The target was Rpo5, a subunit of the archaeal DNA-directed RNA polymerase.

Target sequence: MKKIDPTHHELVPEHVVLEEEEVEDLLQIYNITRDKLPLIKAADPVVKAIGARPGQVVKIIRRGSPAGEAVTYRLIIK

Starting antibody Fv: VH: EVQLVESGGGLVQPGGSLRLSCAASGYDFGRGRMNWVRQAPGKGLEWMGWISIFFDPIIYADSVKGRFTFSLDTSKSTAYLQMNSLRAEDTAVYYCARSGKYFVLDYWGQGTLVTVSS VL: DIQMTQSPSSLSASVGDRVTITCKASQNIDDKLAWYQQKPGKAPKALIYSASNLQSGVPYRFSGSGSGTDFTLTISSLQPEDFATYYCQQGYSKAFTFGQGTKVEIK

The two are predicted to dock like this:
Amino acid sequence: MKKIDPTHHELVPEHVVLEEEEVEDLLQIYNITRDKLPLIKAADPVVKAIGARPGQVVKIIRRGSPAGEAVTYRLIIK
Amino acid sequence: EVQLVESGGGLVQPGGSLRLSCAASGYDFGRGRMNWVRQAPGKGLEWMGWISIFFDPIIYADSVKGRFTFSLDTSKSTAYLQMNSLRAEDTAVYYCARSGKYFVLDYWGQGTLVTVSS
Amino acid sequence: DIQMTQSPSSLSASVGDRVTITCKASQNIDDKLAWYQQKPGKAPKALIYSASNLQSGVPYRFSGSGSGTDFTLTISSLQPEDFATYYCQQGYSKAFTFGQGTKVEIK
Repeated sequence: MKKIDPTHHELVPEHVVLEEEEVEDLLQIYNITRDKLPLIKAADPVVKAIGARPGQVVKIIRRGSPAGEAVTYRLIIK
Repeated sequence: EVQLVESGGGLVQPGGSLRLSCAASGYDFGRGRMNWVRQAPGKGLEWMGWISIFFDPIIYADSVKGRFTFSLDTSKSTAYLQMNSLRAEDTAVYYCARSGKYFVLDYWGQGTLVTVSS
Repeated sequence: DIQMTQSPSSLSASVGDRVTITCKASQNIDDKLAWYQQKPGKAPKALIYSASNLQSGVPYRFSGSGSGTDFTLTISSLQPEDFATYYCQQGYSKAFTFGQGTKVEIK
């Protein structure tokens, strides 16, 4: 049985972990606090595959929509 | 070592256009912010805005919004400043400067002079 | 926009003097303040980040203090290479702003 890396599956958007300074940039740009970010669970298969941990923030890039590239940011929680 | 080199400055007539380049090396161009800062002769520093490939919004200072456009070419590690509808008050030395941690401009280019004169 | 006001606009001092420059923000900016030194014909150089932290390679005679709205740059014993113009900059908002500058001249 082959194991599939969820980060390379065609239907899975790209996930990029922000460095802490990039999280500070994000919060400044949107004038929000960390607790106002949309959430994603640490148990999410892609979050596990990229080795991200609760408290980190991920940038999720979905390409191929009619509007072009869609980007969201999510805070990782347990 | 981070290095930033501006080019493209020169003499241009009012109402004209000019594109400045900022060639970058020594850092991950896909992360961090590239800022543009100008300084009119004998005057202080004026922050003009920043662009980042990592974050969607481009932030412009009110003084340049609508006339100036920032862009990036990641294949050349180069930031661009397109200036349109130039006015005499746009005469200045133009710097690119990198910001990242702690929101400080920690690396600067040498500057390129733009003179807007009839 | 957050306005940054420096005092004085210029000062004259001798080598060895203690020099104090102030920067006032129009609103609370926490500790999100940087100081820069600029010599004629040169790009600015960062000295201080986060109000009080020295950039690498900056001499210890430079120090910064303050938080909220009132900030100070101090040069404890002015050296010949310190005659320059100094700027503060807030990084609290996404739209950065500089103070108008303080020129430090030889007496």

The site centred on a helix bearing acidic Glu21, Glu22 and Asp25, along with Leu26, Gln28, Ile29 and Tyr30. Beside it lay loop residues Leu18 and Glu19 and strand residues including Lys59, Val71 and Tyr73.

Antibody residues are marked VH or VL and numbered sequentially along each chain; unmarked residues belong to the target. Every structure and outcome here was computed rather than measured.

## Candidate 1

The edit was VH Phe55 to Tyr, in CDR-H2, where the ring had packed against Glu22, Asp25, Leu26, Ile29 and Tyr73. Under this edit, predicted affinity went down. No reliable pose emerged, so contacts could not explain why. The starting design was kept.

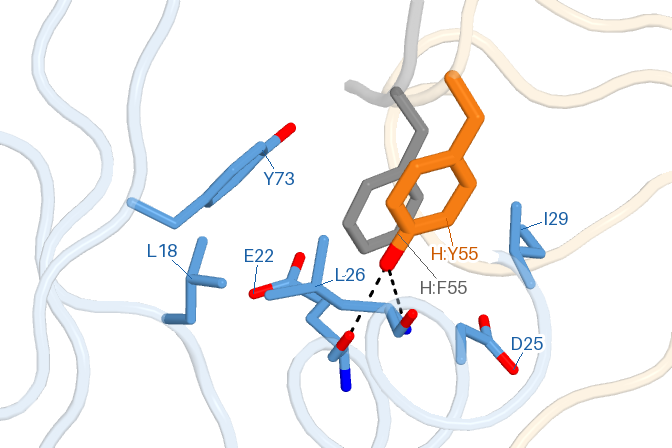
VH Phe55 to Tyr near Asp25, Leu26, Ile29 and Tyr73, with the old side chain gray, the new one orange and target residues blue. The close-ups each come from a single predicted structure, whose polar contacts are dashed; the description keeps to bonds found in a majority of the models.

## Candidate 2

VH Asp56 to Asn came with VH Pro57 to Ala. The aspartate had rested on Val71, and the proline had grazed Ile29 and Tyr30. Upon these edits, the modelled complex formed more readily, and both were carried forward. Neither new residue made a steady contact. Shedding negative charge near an acidic site, or freeing the backbone, may have helped.

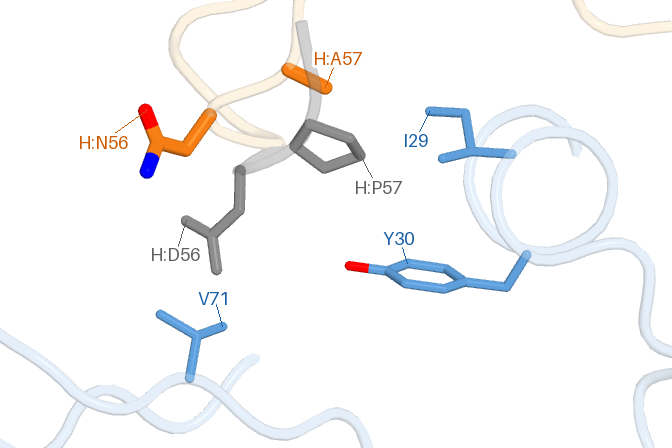
VH Asp56 to Asn and VH Pro57 to Ala near Ile29, Tyr30 and Val71.

## Candidate 3

VH Lys101 to Arg changed a CDR-H3 residue that had leaned on Glu21. Predicted affinity showed no real departure from the best design so far, and the edit was dropped. Arginine touched Glu20 and Glu21 and formed a salt bridge with Glu24. Exposed charge pairs often gain little over contact with water, which may have applied here.

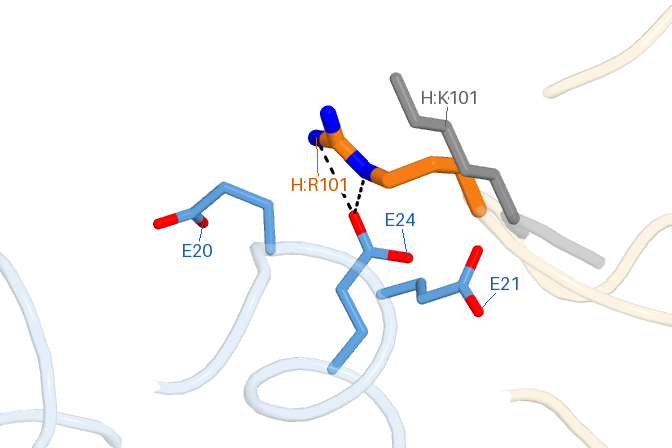
VH Lys101 to Arg near Glu20, Glu21 and Glu24.

## Candidate 4

VH Ala57 to Ser altered a residue with no steady target contact. Under this edit, predicted affinity held about steady, so alanine stayed. Serine only brushed Ile29, and its hydroxyl apparently found no useful partner.

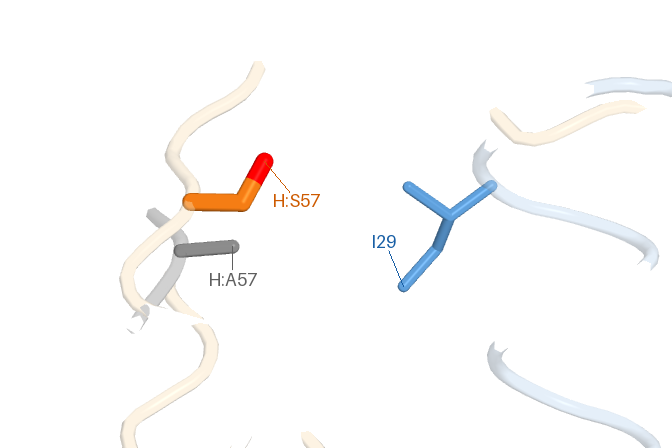
VH Ala57 to Ser near Ile29.

## Candidate 5

VH Arg33 to His, in CDR-H1, replaced a residue that had formed a salt bridge with Asp25 and a hydrogen bond with Gln28. The modelled complex formed less readily, and arginine was retained. Histidine made only a hydrogen bond to Asp25. Shorter and mostly neutral, it was probably a poor substitute for a full positive charge.

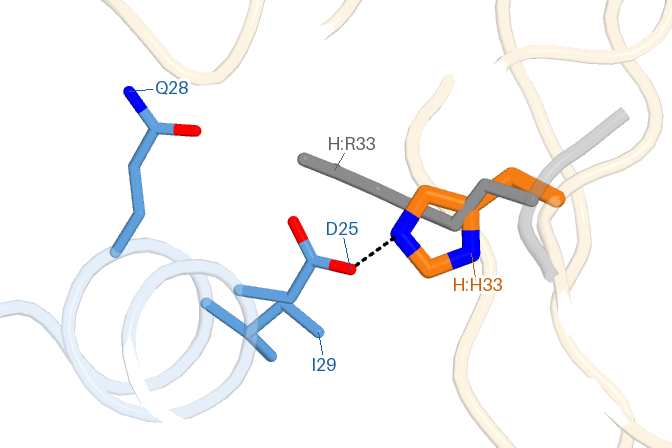
VH Arg33 to His near Asp25, Gln28 and Ile29.

## Candidate 6

This candidate combined VH Arg31 to Gln, VH Phe55 to Pro, VH Tyr102 to His and VL Tyr92 to Phe. The arginine had paired with Glu22, the phenylalanine had filled the patch around Leu26, and the tyrosines had skimmed Glu24 and Gln28, respectively.

Predicted affinity declined from the best design so far, and none was kept. The Glu22 salt bridge vanished, proline reached only Asp25 and Ile29, and VH Phe54 lost its backbone hydrogen bond to Lys59. Any of these losses could have contributed.

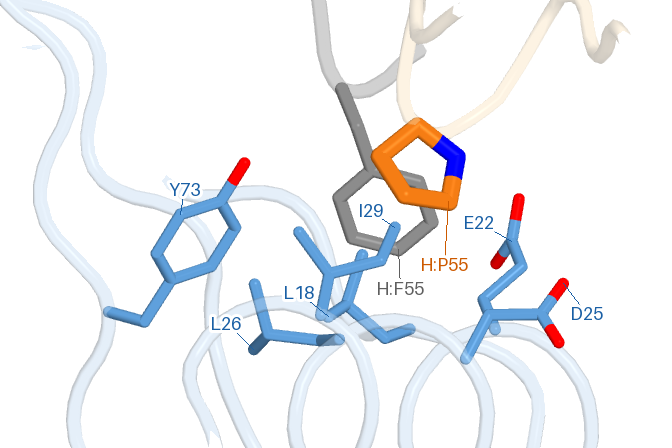
VH Phe55 to Pro near Asp25, Leu26, Ile29 and Tyr73.

## Candidate 7

VH Phe55 to Lys replaced the ring lying against Leu18, Glu22, Asp25, Leu26, Ile29 and Tyr73. Under this edit, predicted affinity fell, and it was discarded. Lysine touched Ile29 and hydrogen-bonded to Tyr73, while VH Phe54 lost hold of Lys59. A slender, charged chain probably covered this partly hydrophobic patch poorly, despite the nearby acids.

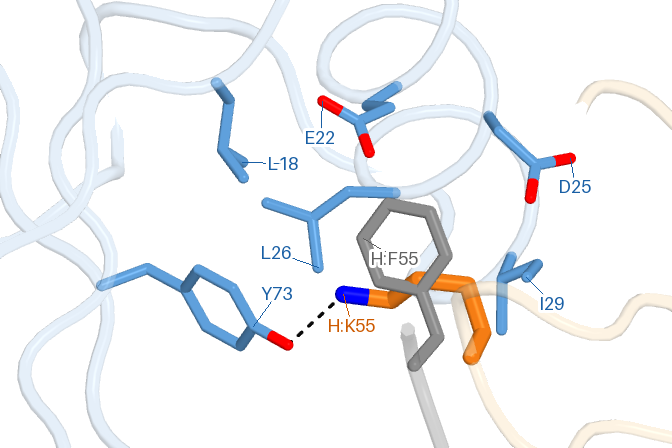
VH Phe55 to Lys near Glu22, Asp25, Leu26, Ile29 and Tyr73.

## Candidate 8

VH Arg31 to Leu was paired with VL Phe96 to Leu. The arginine had made the Glu22 salt bridge, while the phenylalanine had scarcely reached Gln28. Upon these edits, the complex was predicted to form less readily, and both were dropped. No dependable pose was found. Losing the charge pair was a plausible but unisolated cause.

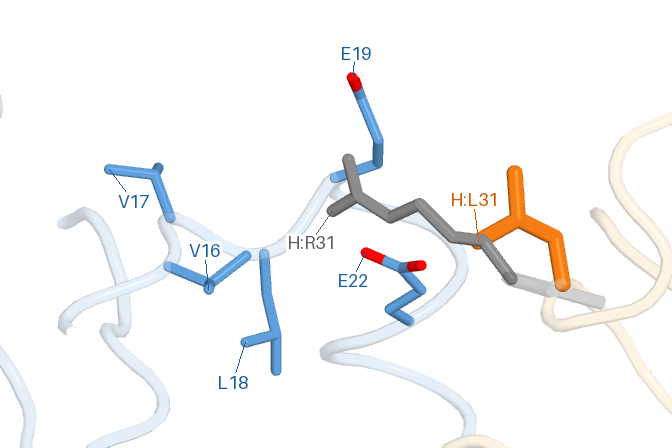
VH Arg31 to Leu near Val17, Glu19 and Glu22.

## Candidate 9

VH Ile53 to Asn changed a CDR-H2 residue with no lasting target contact. Predicted affinity improved, making this the best design so far. Asparagine made no steady contact either, so the interface offered no explanation.

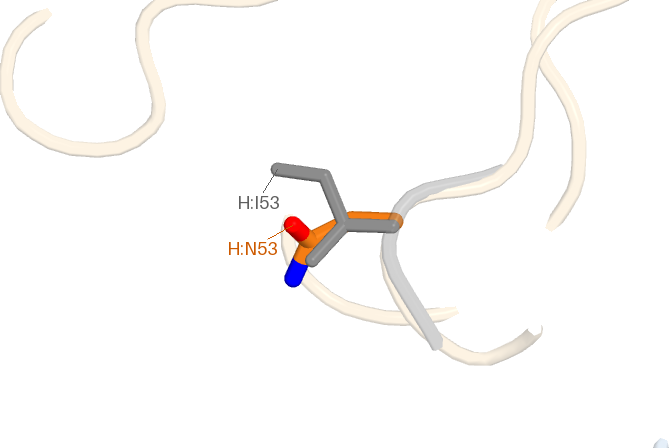
VH Ile53 to Asn, with no target residue close enough to be drawn.

## Candidate 10

The edits were VH Phe54 to Ile, VH Phe55 to Tyr, VH Gly100 to His and VH Phe103 to His. VH Phe54 had touched Val16, Leu18, Glu22 and Lys59, and VH Phe55 had covered the Leu26 patch. VH Gly100 had grazed Glu21, while VH Phe103 had packed against Glu24 and Gln28.

Under these edits, predicted affinity rose sharply, and all were carried forward. VH Tyr55 kept the helix packing and hydrogen-bonded to Asp25, as did VH His103. VH Ile54 rested on Leu18, and VH His100 made no steady contact. New backbone hydrogen bonds tied VH residues 53 to 56 to Lys59, Tyr30 and Tyr73, although VH Arg33 released Gln28.

CDR-H2 appeared to have reseated. That could explain why tyrosine fitted here but not in candidate 1, where its neighbours differed.

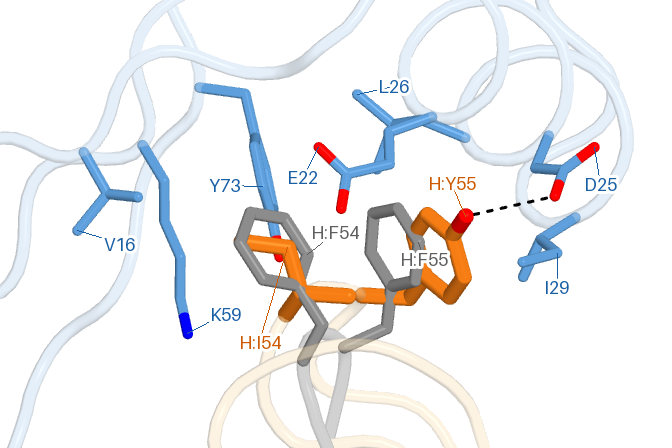
VH Phe55 to Tyr and VH Phe54 to Ile near Asp25, Leu26, Lys59 and Tyr73.

## Candidate 11

This candidate made VH Arg31 to Glu, VH Asn53 to Thr, VH Tyr55 to Phe and VH Ala57 to Gly. The old residues had, respectively, bonded to Glu22 and the Val17 backbone, bonded to Lys59, held Asp25 and its surroundings, and brushed Ile29 and Tyr30.

The modelled complex formed far less readily, and the set was rejected. No trustworthy pose remained. Placing glutamate opposite Glu22 may have caused repulsion, but the edits' effects could not be separated.

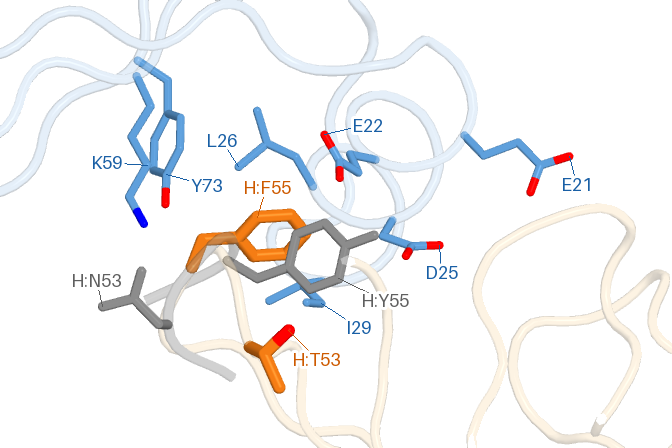
VH Tyr55 to Phe and VH Asn53 to Thr near Asp25, Lys59 and Tyr73.

## Candidate 12

VH Asn56 to Val accompanied VH Ala57 to Pro. The asparagine had touched Val71 and made backbone hydrogen bonds to Tyr30 and Tyr73; the alanine had skimmed Ile29 and Tyr30.

Predicted affinity fell far below the best design so far, which stood. Proline packed against Ile29 and Tyr30, but both VH residues 55 and 56 lost their backbone bonds to Tyr30. The Asp25 bond from VH Tyr55 and a Lys59 bond from VH Asn53 also disappeared. These conformationally restricted replacements probably distorted the loop.

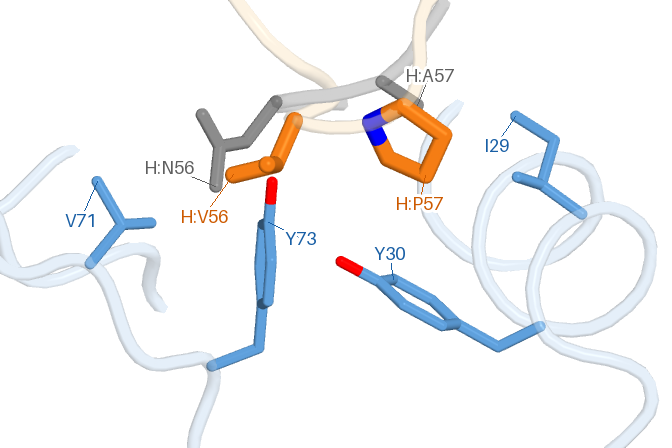
VH Asn56 to Val and VH Ala57 to Pro near Ile29, Tyr30, Val71 and Tyr73.

## Candidate 13

VH Tyr55 to Ile and VH Asn56 to Ile replaced the pair that had contacted the helix, Val71 and Tyr73. Under these edits, predicted affinity went down, and neither was kept. Several backbone bonds survived, but VH Ile55 neither hydrogen-bonded to Asp25 nor reached Ile29, and VH Asn53 lost a bond to Lys59. Hydrophobic bulk apparently could not replace that polar network.

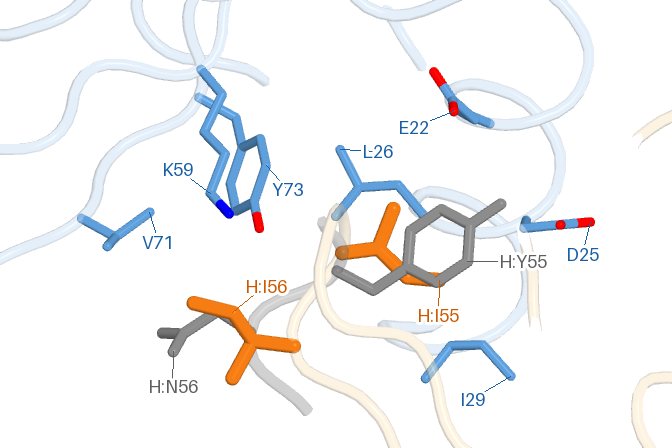
VH Tyr55 to Ile and VH Asn56 to Ile near Asp25, Ile29, Val71 and Tyr73.

## Candidate 14

VH Tyr55 to Phe, made alone, removed the hydroxyl from the residue that had packed on the helix and bonded to Asp25. Upon this edit, the modelled complex formed much less readily, so tyrosine stayed. Phenylalanine still packed broadly, but its position lost the hydrogen bonds to Asp25, Tyr30 and Tyr73. VH Asn53 also released Lys59, and VH Ile54 released Tyr73. In this version of the loop, the hydroxyl seemed to anchor the whole arrangement.

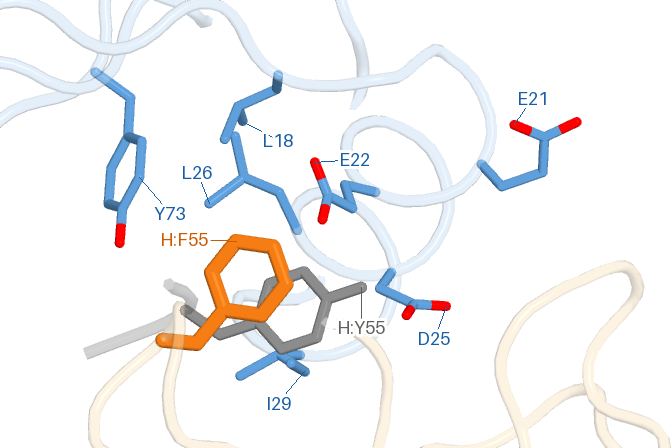
VH Tyr55 to Phe near Asp25, Leu26, Ile29 and Tyr73.

## Candidate 15

VH Trp50 to Tyr changed a CDR-H2 residue that had packed against Ile29. Predicted affinity showed a large decline from the best design so far, and tryptophan was retained. Tyrosine hardly reached Ile29, and VH Asn53 lost a bond to Lys59. The larger ring probably both covered Ile29 and supported the loop.

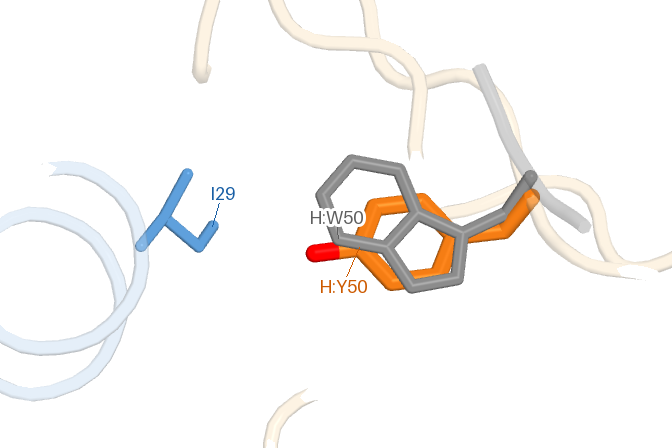
VH Trp50 to Tyr near Ile29.

## What the predictions favored

Candidate 10 was the best overall, with a confidently modelled interface and far better predicted binding than the start. It carried VH Asn53, Ile54, Tyr55, Asn56, Ala57, His100 and His103.

Final sequence: VH: EVQLVESGGGLVQPGGSLRLSCAASGYDFGRGRMNWVRQAPGKGLEWMGWISNIYNAIIYADSVKGRFTFSLDTSKSTAYLQMNSLRAEDTAVYYCARSHKYHVLDYWGQGTLVTVSS VL: DIQMTQSPSSLSASVGDRVTITCKASQNIDDKLAWYQQKPGKAPKALIYSASNLQSGVPYRFSGSGSGTDFTLTISSLQPEDFATYYCQQGYSKAFTFGQGTKVEIK

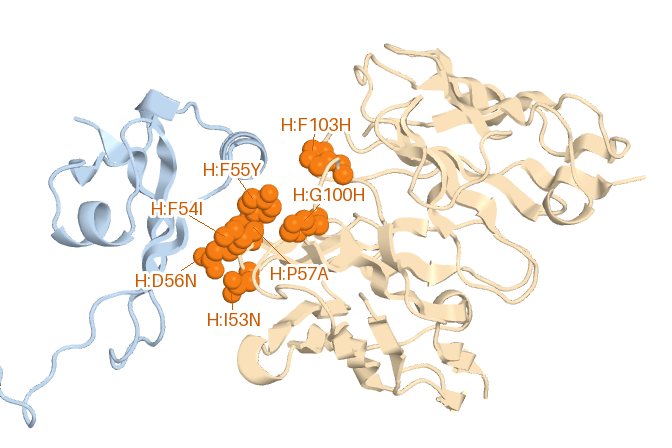
The final complex, with the target pale blue, the binder pale orange and side chains that differ from the start as orange spheres.

The predictions favored a binder that covered the target's hydrophobic patch while pairing with the acids around it. CDR-H2 carried much of the interface, with large VH Trp50 on Ile29 and VH Tyr55 packing on Leu26 and bonding to Asp25. Tyrosine was favored only in the remodelled loop, where VH Asn53, Ile54 and Asn56 bonded to Lys59, Tyr30 and Tyr73, largely through their backbones.

Positive charge suited VH Arg33 opposite Asp25 and probably VH Arg31 opposite Glu22, though the latter was never edited alone. VH His103 gave Asp25 another polar partner, while VL Tyr92 and VL Lys94 held Gln28 and Ile29.

The predictions argued against removing those arginines, shrinking VH Trp50, taking the ring from VH position 55 or its hydroxyl from the remodelled loop, and edit combinations that put branched hydrophobic residues at VH position 56.